Sequence changes in a minibinder designed against peptide deformylase

The target was peptide deformylase from the Terrabacteria group.

Target sequence: MLTMDDIIREGHPTLRKTAEPVDLPPSQEDQNTLNDMMQFLVHSQDPETAEKYSLRPGVGLAAPQINVSKRMLVMRTTDQNDEIIEYAFFNPKIISHSAETTYLDSGEGCLSVDRNVEGIVPRYARIKIEAYDADGNKVVKRLRGFLSIVFQHELDHLNGIMFYDRIEGDDPYKKPLPPGEIIKVNNDDGPLL

Starting binder sequence: MIVEIDADLFQSQFWGVELYKMVKKIKKKNPDVIFIVKGGIASETVYKFLKKYFGKEAKIYKE

Backbone model:
């Protein structure tokens, strides 16, 4: 069972490396690692388990955050209908993206960052991604909204990029461009989910 | 129904989205719910966030 002790923090050199591709078909060790990462998200989102083990709630996790410099990421959240969405990917990449950008109004945080960091993080509003699932089967998906933001956050970890690297230094709340193409994460129903 | 929200527990990866989803779900099930925001340094930030998105449709107080 992964715990917060397995999560490496700011300053650890692994967080700044470019992670290596996973060999396909995936080894049992790599499949176990991917599953353990997903189980961390499951445990972190269960109130009883998170309290018992002092877990910070997480929606996404990248393998470099557990000191594994391999291209793996997991995501677990709910859609607008409160239905669970789980993605577990080997060798994820973005193969196309929108011109429009988006951001979370509340900003972003990270399981590897023990401080509050102010500012908005610009992300592509819509992305088309290619990856391999836990069984090594190729998948292609189109992501938007919150899922697009979470995927890009975790993919950045595979490239040694922290979320605050993307915050405008002179004005942390400066809204991202390109000009004329901004999708706000704020509507009558709250943040874009 | 009274729900206390410990702001220090919501300082996480995407805390705003997680909190929004939780509050929306509770409010849907309990239309007369009252939320009390507790905690240290983060409590003002969480309170302002909840007032922004739910202030017109739910009772939200800071401890």
């Amino acid at each position: 069972m992964l715990t917060m002790d397995d999560i490496i923090r700011e300053g650890h050199p692994t967080l700044r490396k470019t992670a290596e591709p996973v060999d396909l078909p995936p080894s049992q060790e790599d499949q176990n690692t991917l599953n353990d990462m997903m189980q961390f998200l499951v445990h972190s989102q269960d109130p009883e388990t998170a309290e018992k083990y002092s877990l910070r709630p997480g929606v996404g996790l990248a393998a470099p955050q557990i000191n594994v410099s391999k291209r793996m990421l997991v995501m677990r959240t709910t859609d607008q209908n409160d239905e669970i969405i789980e993605y577990a990917f080997f060798n994820p990449k973005i193969i196309s993206h929108s011109a429009e950008t988006t951001y979370l109004d509340s900003g972003e945080g990270c399981l590897s960052v023990d401080r509050n960091v102010e500012g908005i993080v610009p992300r592509y509003a819509r992305i088309k991604i290619e990856a391999y699932d836990a069984d090594g089967n190729k998948v292609v998906k189109r992501l938007r909204g919150f899922l697009s933001i979470v995927f890009q956050h975790e993919l950045d970890h595979l490239n040694g990029i922290m979320f605050y690297d993307r915050i405008e230094g002179d004005d942390p709340y400066k809204k991202p461009l390109p000009p004329g193409e901004i999708i706000k994460v704020n509507n009558d129903d709250g943040p874009l989910l | 129904m009274i729900v206390e929200i410990d702001a220090d527990l919501f300082q996480s990866q995407f805390w705003g989205v997680e909190l929004y989803k939780m509050v929306k779900k509770i409010k849907k099930k309990n239309p007369d719910v009252i939320f009390i925001v507790k905690g240290g340094i983060a409590s003002e930030t969480v309170y302002k966030f909840l007032k922004k998105y739910f202030g017109k449709e739910a009772k939200i107080y800071k401890e």

All structures and binding outcomes described here were computed, and none was measured experimentally.

1. The predicted outcome for Phe14→Trp + Lys25→Tyr, compared with the parent sequence (the best design so far, initially the starting binder), was a loss. The binder's Phe14, in a loop, had nestled among the target's Val59, Leu104, Glu108, Phe146, Val150 and His153, while Lys25, in the first helix, formed a salt bridge with the target's Asp82. The candidate could not be placed reliably. Tryptophan may have overfilled the largely hydrophobic pocket, although the removed charge could also have mattered.

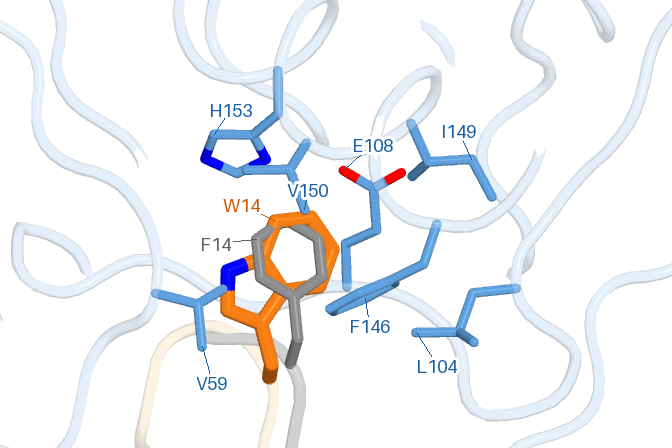
Phe14→Trp among target residues including Val59, Leu104, Phe146 and His153, with the old side chain gray, the new one orange and the target's residues blue. The close-ups each come from a single predicted structure, whose polar contacts are dashed; the text follows the consensus of the predictions, so the two can differ.

2. Of the parent sequence and the Lys52→Leu + Tyr53→Met candidate, the better predicted binder was the parent. Both second-helix residues had engaged the target's Asp105, lysine by a salt bridge and tyrosine by a hydrogen bond, and Tyr53 also lay against the target's Asn186. Neither hydrophobic replacement suits a carboxylate, which may explain why no dependable pose emerged.

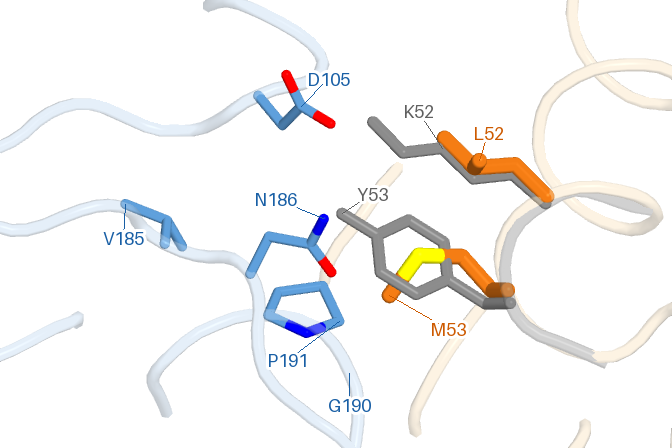
Lys52→Leu + Tyr53→Met, laid onto the earlier design's pose, near the target's Asp105, Val185 and Asn186.

3. For Trp15→Tyr + Lys21→Thr, the computed verdict on binding was unfavorable. In the binder's first helix, Trp15 had rested on the target's Ser106, and Lys21 had hydrogen-bonded to the target's Thr77 and Thr78 while touching Leu193. The candidate's placement was uncertain. Threonine was probably too short to reach lysine's partners.

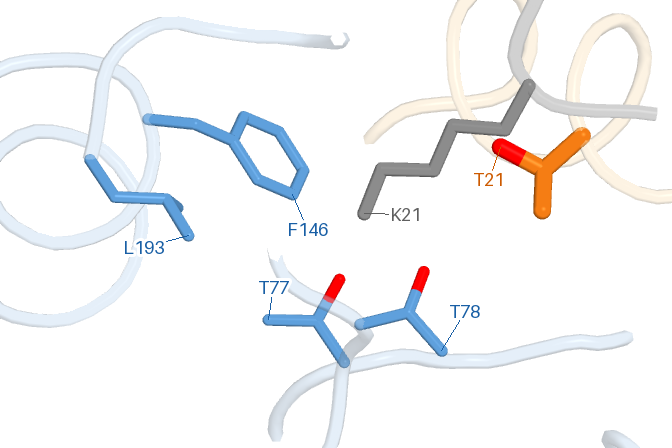
Lys21→Thr beside the target's Thr77, Thr78, Phe146 and Leu193.

4. Carrying Trp15→Tyr + Lys21→Ser, the binder was impaired in predicted binding. Its pose was again unresolved, and serine would likewise fall short of the target's Thr77 and Thr78. Because this candidate and the previous one shared Trp15→Tyr, neither loss could be assigned to position 21 alone.

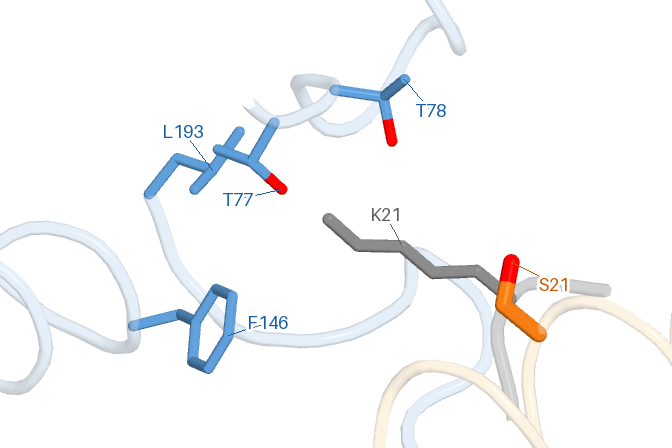
Lys21→Ser beside the target's Thr77, Thr78, Phe146 and Leu193.

5. Once Gln13→Trp was introduced, the modelled interaction weakened. The binder's loop glutamine had hydrogen-bonded to the target's Glu154 and to the backbone of Val59 and Gly60, fitting against Gly109 and Cys110 and pairing its own backbone with that of Gly109. No reliable complex was obtained with tryptophan, suggesting that this polar recess could not accept a bulky ring in place of an amide.

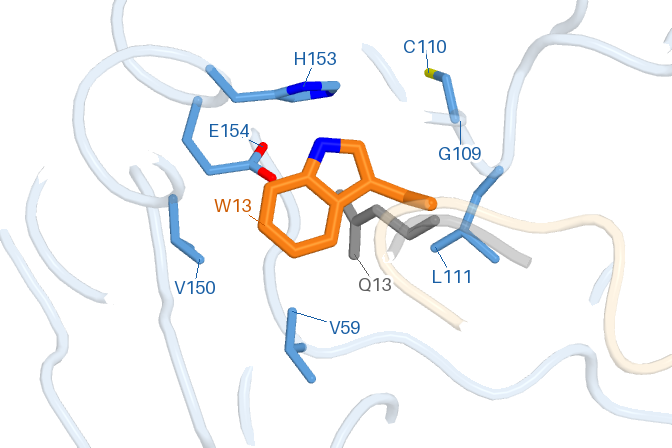
Gln13→Trp among the target's Val59, Gly109, Cys110, His153 and Glu154.

6. The predicted outcome for Ser12→Thr + Thr45→Arg was a gain, and the candidate became the parent sequence. In the loop, Thr12 kept serine's contact with the target's Pro57 but not its hydrogen bond to that backbone. In the second helix, where Thr45 had made no lasting contact, the longer arginine reached the target's Asn116 with a hydrogen bond. The binder's Trp15 also gained a bond to the target's Ser106 backbone, while its Glu18 left the target's Val59. The added bonds plausibly helped, but the two changes were not separated.

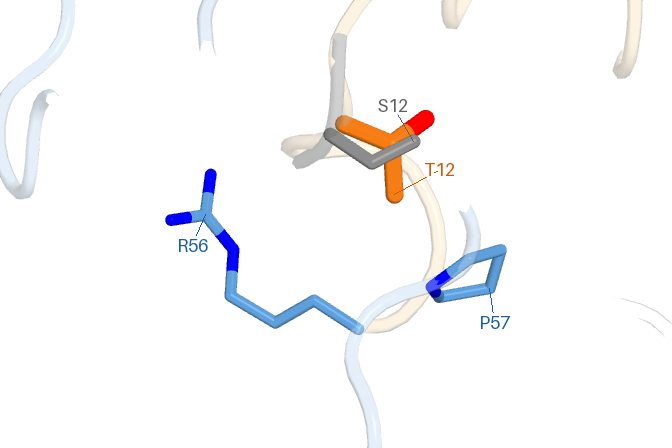
Ser12→Thr beside the target's Arg56 and Pro57.

7. Between the new parent sequence and Gln11→Trp + Trp15→Leu, the prediction favored the parent. The binder's loop residue Gln11 had made a backbone hydrogen bond with the target's Arg56, and Trp15 had both touched and bonded to the target's Ser106. The candidate lacked a trustworthy pose. Leucine has no side-chain donor to replace that of the indole, though added bulk at position 11 was also a possible cause.

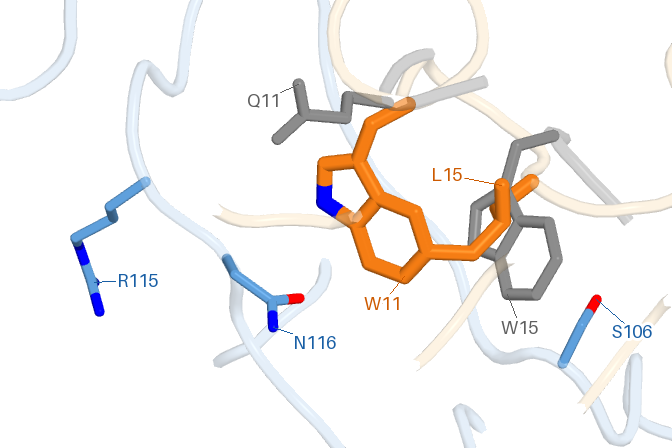
Gln11→Trp + Trp15→Leu near the target's Ser106, Arg115 and Asn116.

8. For Phe14→Asp + Arg45→Ile, the computed verdict was strongly unfavorable. No binding mode could be assigned with confidence. Aspartate would bring a charge into the hydrophobic pocket that phenylalanine had filled, close to the target's acidic Glu108, and isoleucine could not supply arginine's bond to the target's Asn116. Both changes may have contributed.

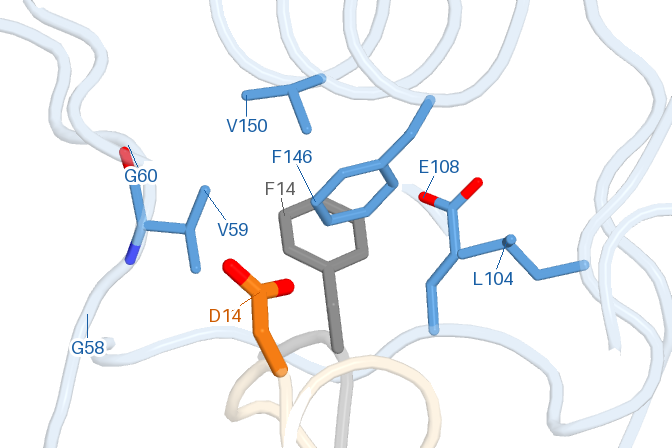
Phe14→Asp, laid onto the earlier design's pose, among the target's Val59, Leu104, Glu108, Phe146 and Val150.

9. Carrying Gln11→Arg, the binder was predicted to bind less well than the parent sequence. Arginine kept the backbone bond with the target's Arg56 and added one to the backbone of Asp114, and the binder's Glu18 returned to the target's Val59. These contacts did not explain the loss, although a positive charge near Arg56 may have been costly.

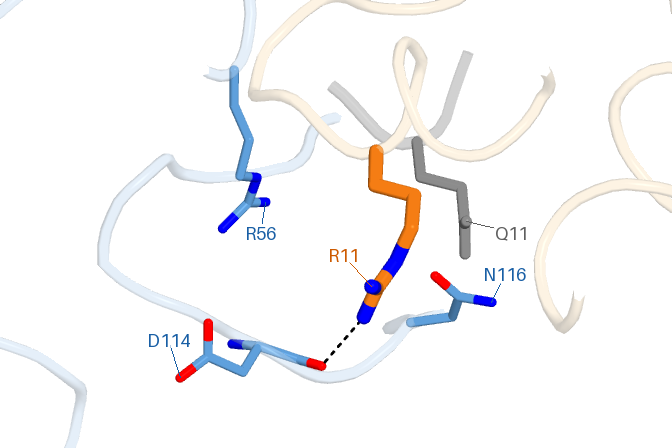
Gln11→Arg near the target's Arg56, Asp114 and Asn116.

10. With Tyr53→Lys in place, the modelled interaction weakened. Tyrosine had hydrogen-bonded to the target's Asp105 and, in this parent, leaned on its Pro191. Lysine might have been expected to pair with the aspartate, yet the candidate found no well-defined pose. Charge complementarity apparently did not suffice here.

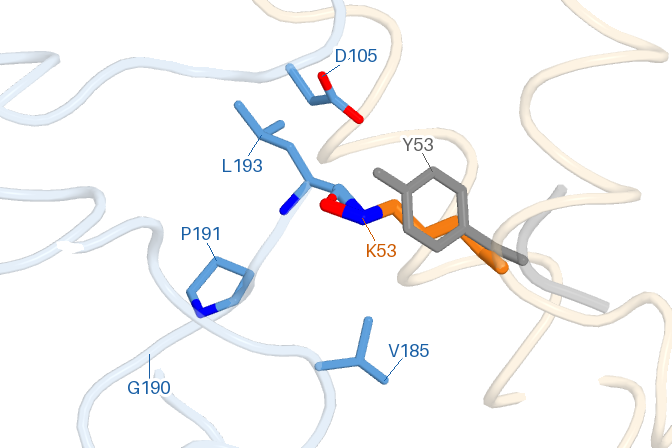
Tyr53→Lys near the target's Asp105, Val185 and Pro191.

11. Leu9→Lys + Ile41→Pro produced a gain in predicted binding, and both changes were carried forward. Neither position, in the loop and second helix respectively, touched the target consistently before or after. The only new contact was between the binder's Glu18 and the target's Val59. The gain was therefore largely unexplained and may have arisen within the binder's own fold.

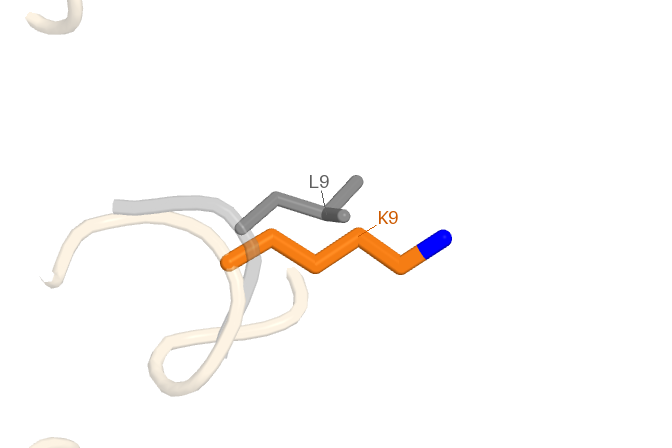
Leu9→Lys, with no target residue close enough to be drawn.

12. Of the parent sequence and Tyr20→Glu + Arg45→Met, the parent was by far the better predicted binder. Tyr20, in the first helix, had lain on the target's Gly190 and Pro191, whereas glutamate sat close to the like-charged Asp188 of the target. Methionine meanwhile gave up arginine's bond to the target's Asn116 and found no stable partner. Repulsion and the missing bond probably compounded each other.

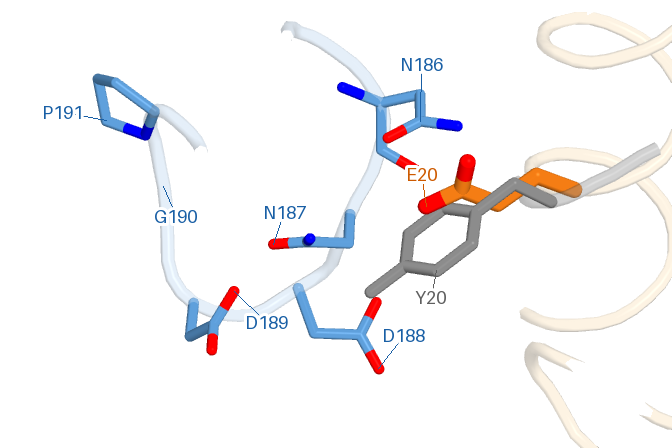
Tyr20→Glu beside the target's Asn186, Asp188, Gly190 and Pro191.

13. For Phe10→Tyr + Gln13→Asn, the computed verdict was favorable, and the candidate became the parent sequence. Tyr10, in the loop, settled on the target's Pro57, whereas phenylalanine had made no persistent contact. The shorter Asn13 kept the bonds to the target's Val59, Gly60 and Gly109 backbone, lost the one to Glu154 and came to rest against His153. The pose shifted: the binder's Gln11 met the target's Arg56, and Thr12 bonded to the target's Pro57 and Cys110 backbone. Elsewhere, the binder's Tyr20 left the target's Pro191, and Lys52 lost its salt bridge with the target's Asp105. A better-seated loop seemed to outweigh these losses, though neither change could be credited alone.

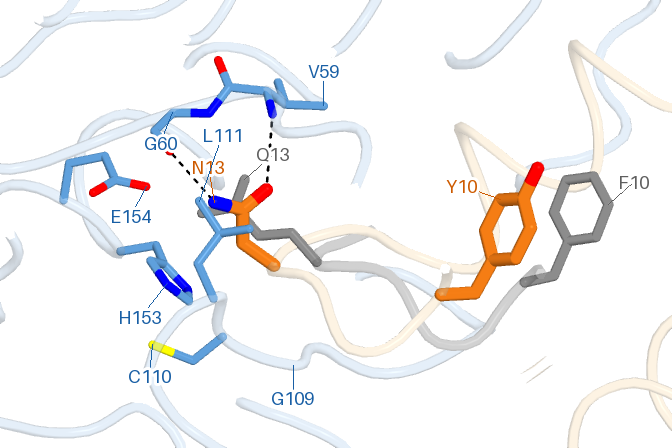
Phe10→Tyr + Gln13→Asn with the target's Val59, Gly60, Gly109, His153 and Glu154.

14. Carrying Thr12→Ser + Val17→Tyr, the binder was severely impaired in predicted binding. Thr12 had touched the target's Pro57, Cys110 and Leu111, and Val17, in the first helix, had fitted against the target's Leu104 and Phe146. The candidate could not be positioned reliably. Since the starting binder had accommodated Ser12, crowding by tyrosine seemed the likelier cause, but this was not tested separately.

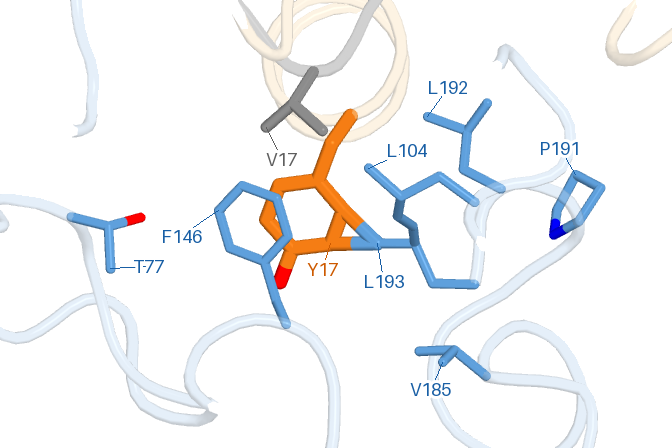
Val17→Tyr among the target's Thr77, Leu104, Phe146 and Val185.

15. Once Glu18→Val was introduced, the modelled interaction strengthened, and the change was retained. This first-helix glutamate had lain against the target's Pro57 and Val59, while valine touched only Pro57. As no contact was added, the benefit may have come from removing a charge from a nonpolar surface.

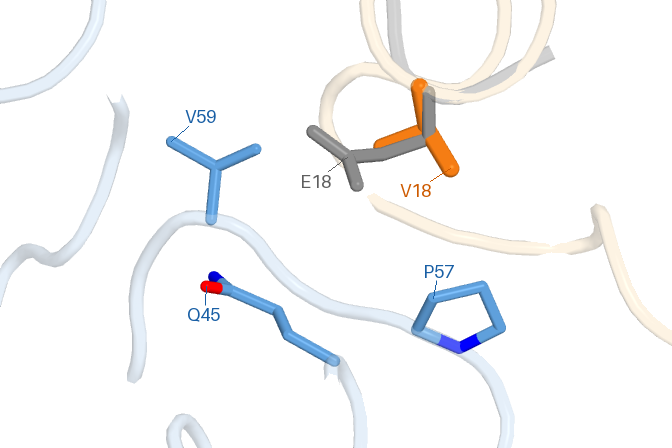
Glu18→Val near the target's Gln45, Pro57 and Val59.

16. The predicted outcome for Tyr20→His + Tyr53→Gln was essentially no difference, and the parent sequence was kept. Histidine preserved Tyr20's contacts with the target's Val185 and Asn186. Gln53 lost tyrosine's bond to the target's Asp105 and its contact with Val185, and only grazed Asn186. Tyr53 thus appeared dispensable in this setting, unless histidine compensated for it.

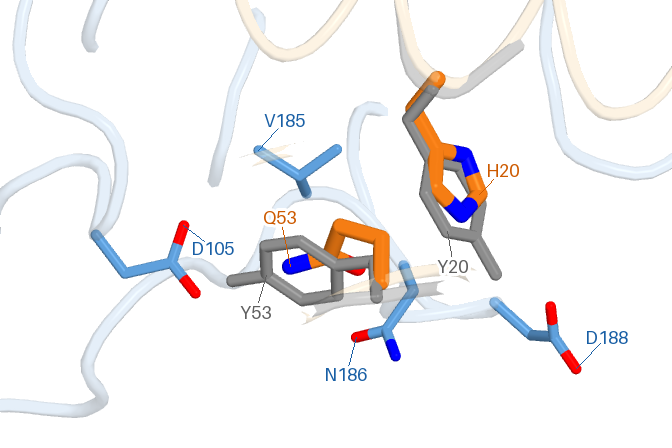
Tyr20→His + Tyr53→Gln near the target's Asp105, Val185, Asn186 and Asp188.

The best design overall was candidate 15, which carried Leu9→Lys + Phe10→Tyr + Ser12→Thr + Gln13→Asn + Glu18→Val + Ile41→Pro + Thr45→Arg. It had a confidently modelled interface and was predicted to bind far better than the starting binder.

Final binder sequence: MIVEIDADKYQTNFWGVVLYKMVKKIKKKNPDVIFIVKGGPASERVYKFLKKYFGKEAKIYKE

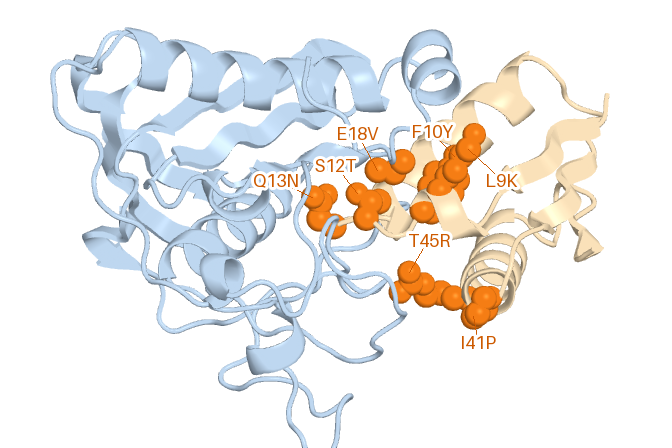
The whole final complex, with the target pale blue, the binder pale orange and the side chains that differ from the start as orange spheres.

The predictions favored an interface centered on binder positions 10 to 14: Tyr10 and Thr12 against the target's Pro57, a small amide at 13 bonding to the target's Val59 and Gly60 backbone, and phenylalanine at 14 in the hydrophobic pocket. Around this loop, they favored compact nonpolar residues at 17 and 18, a ring at 20, and long basic side chains at 21 and 45 to reach the target's Thr77, Thr78 and Asn116. The final interface also paired the binder's Lys24 with the target's Asp188 and set Phe49 against the target's Ser106 and Val185, although neither position was varied.

Single changes argued against arginine at binder position 11, tryptophan at 13 and lysine at 53. Paired changes argued, less conclusively, against bulkier rings at 14 and 17, acidic residues at 14 and 20, and replacing Trp15, Lys21 or Arg45.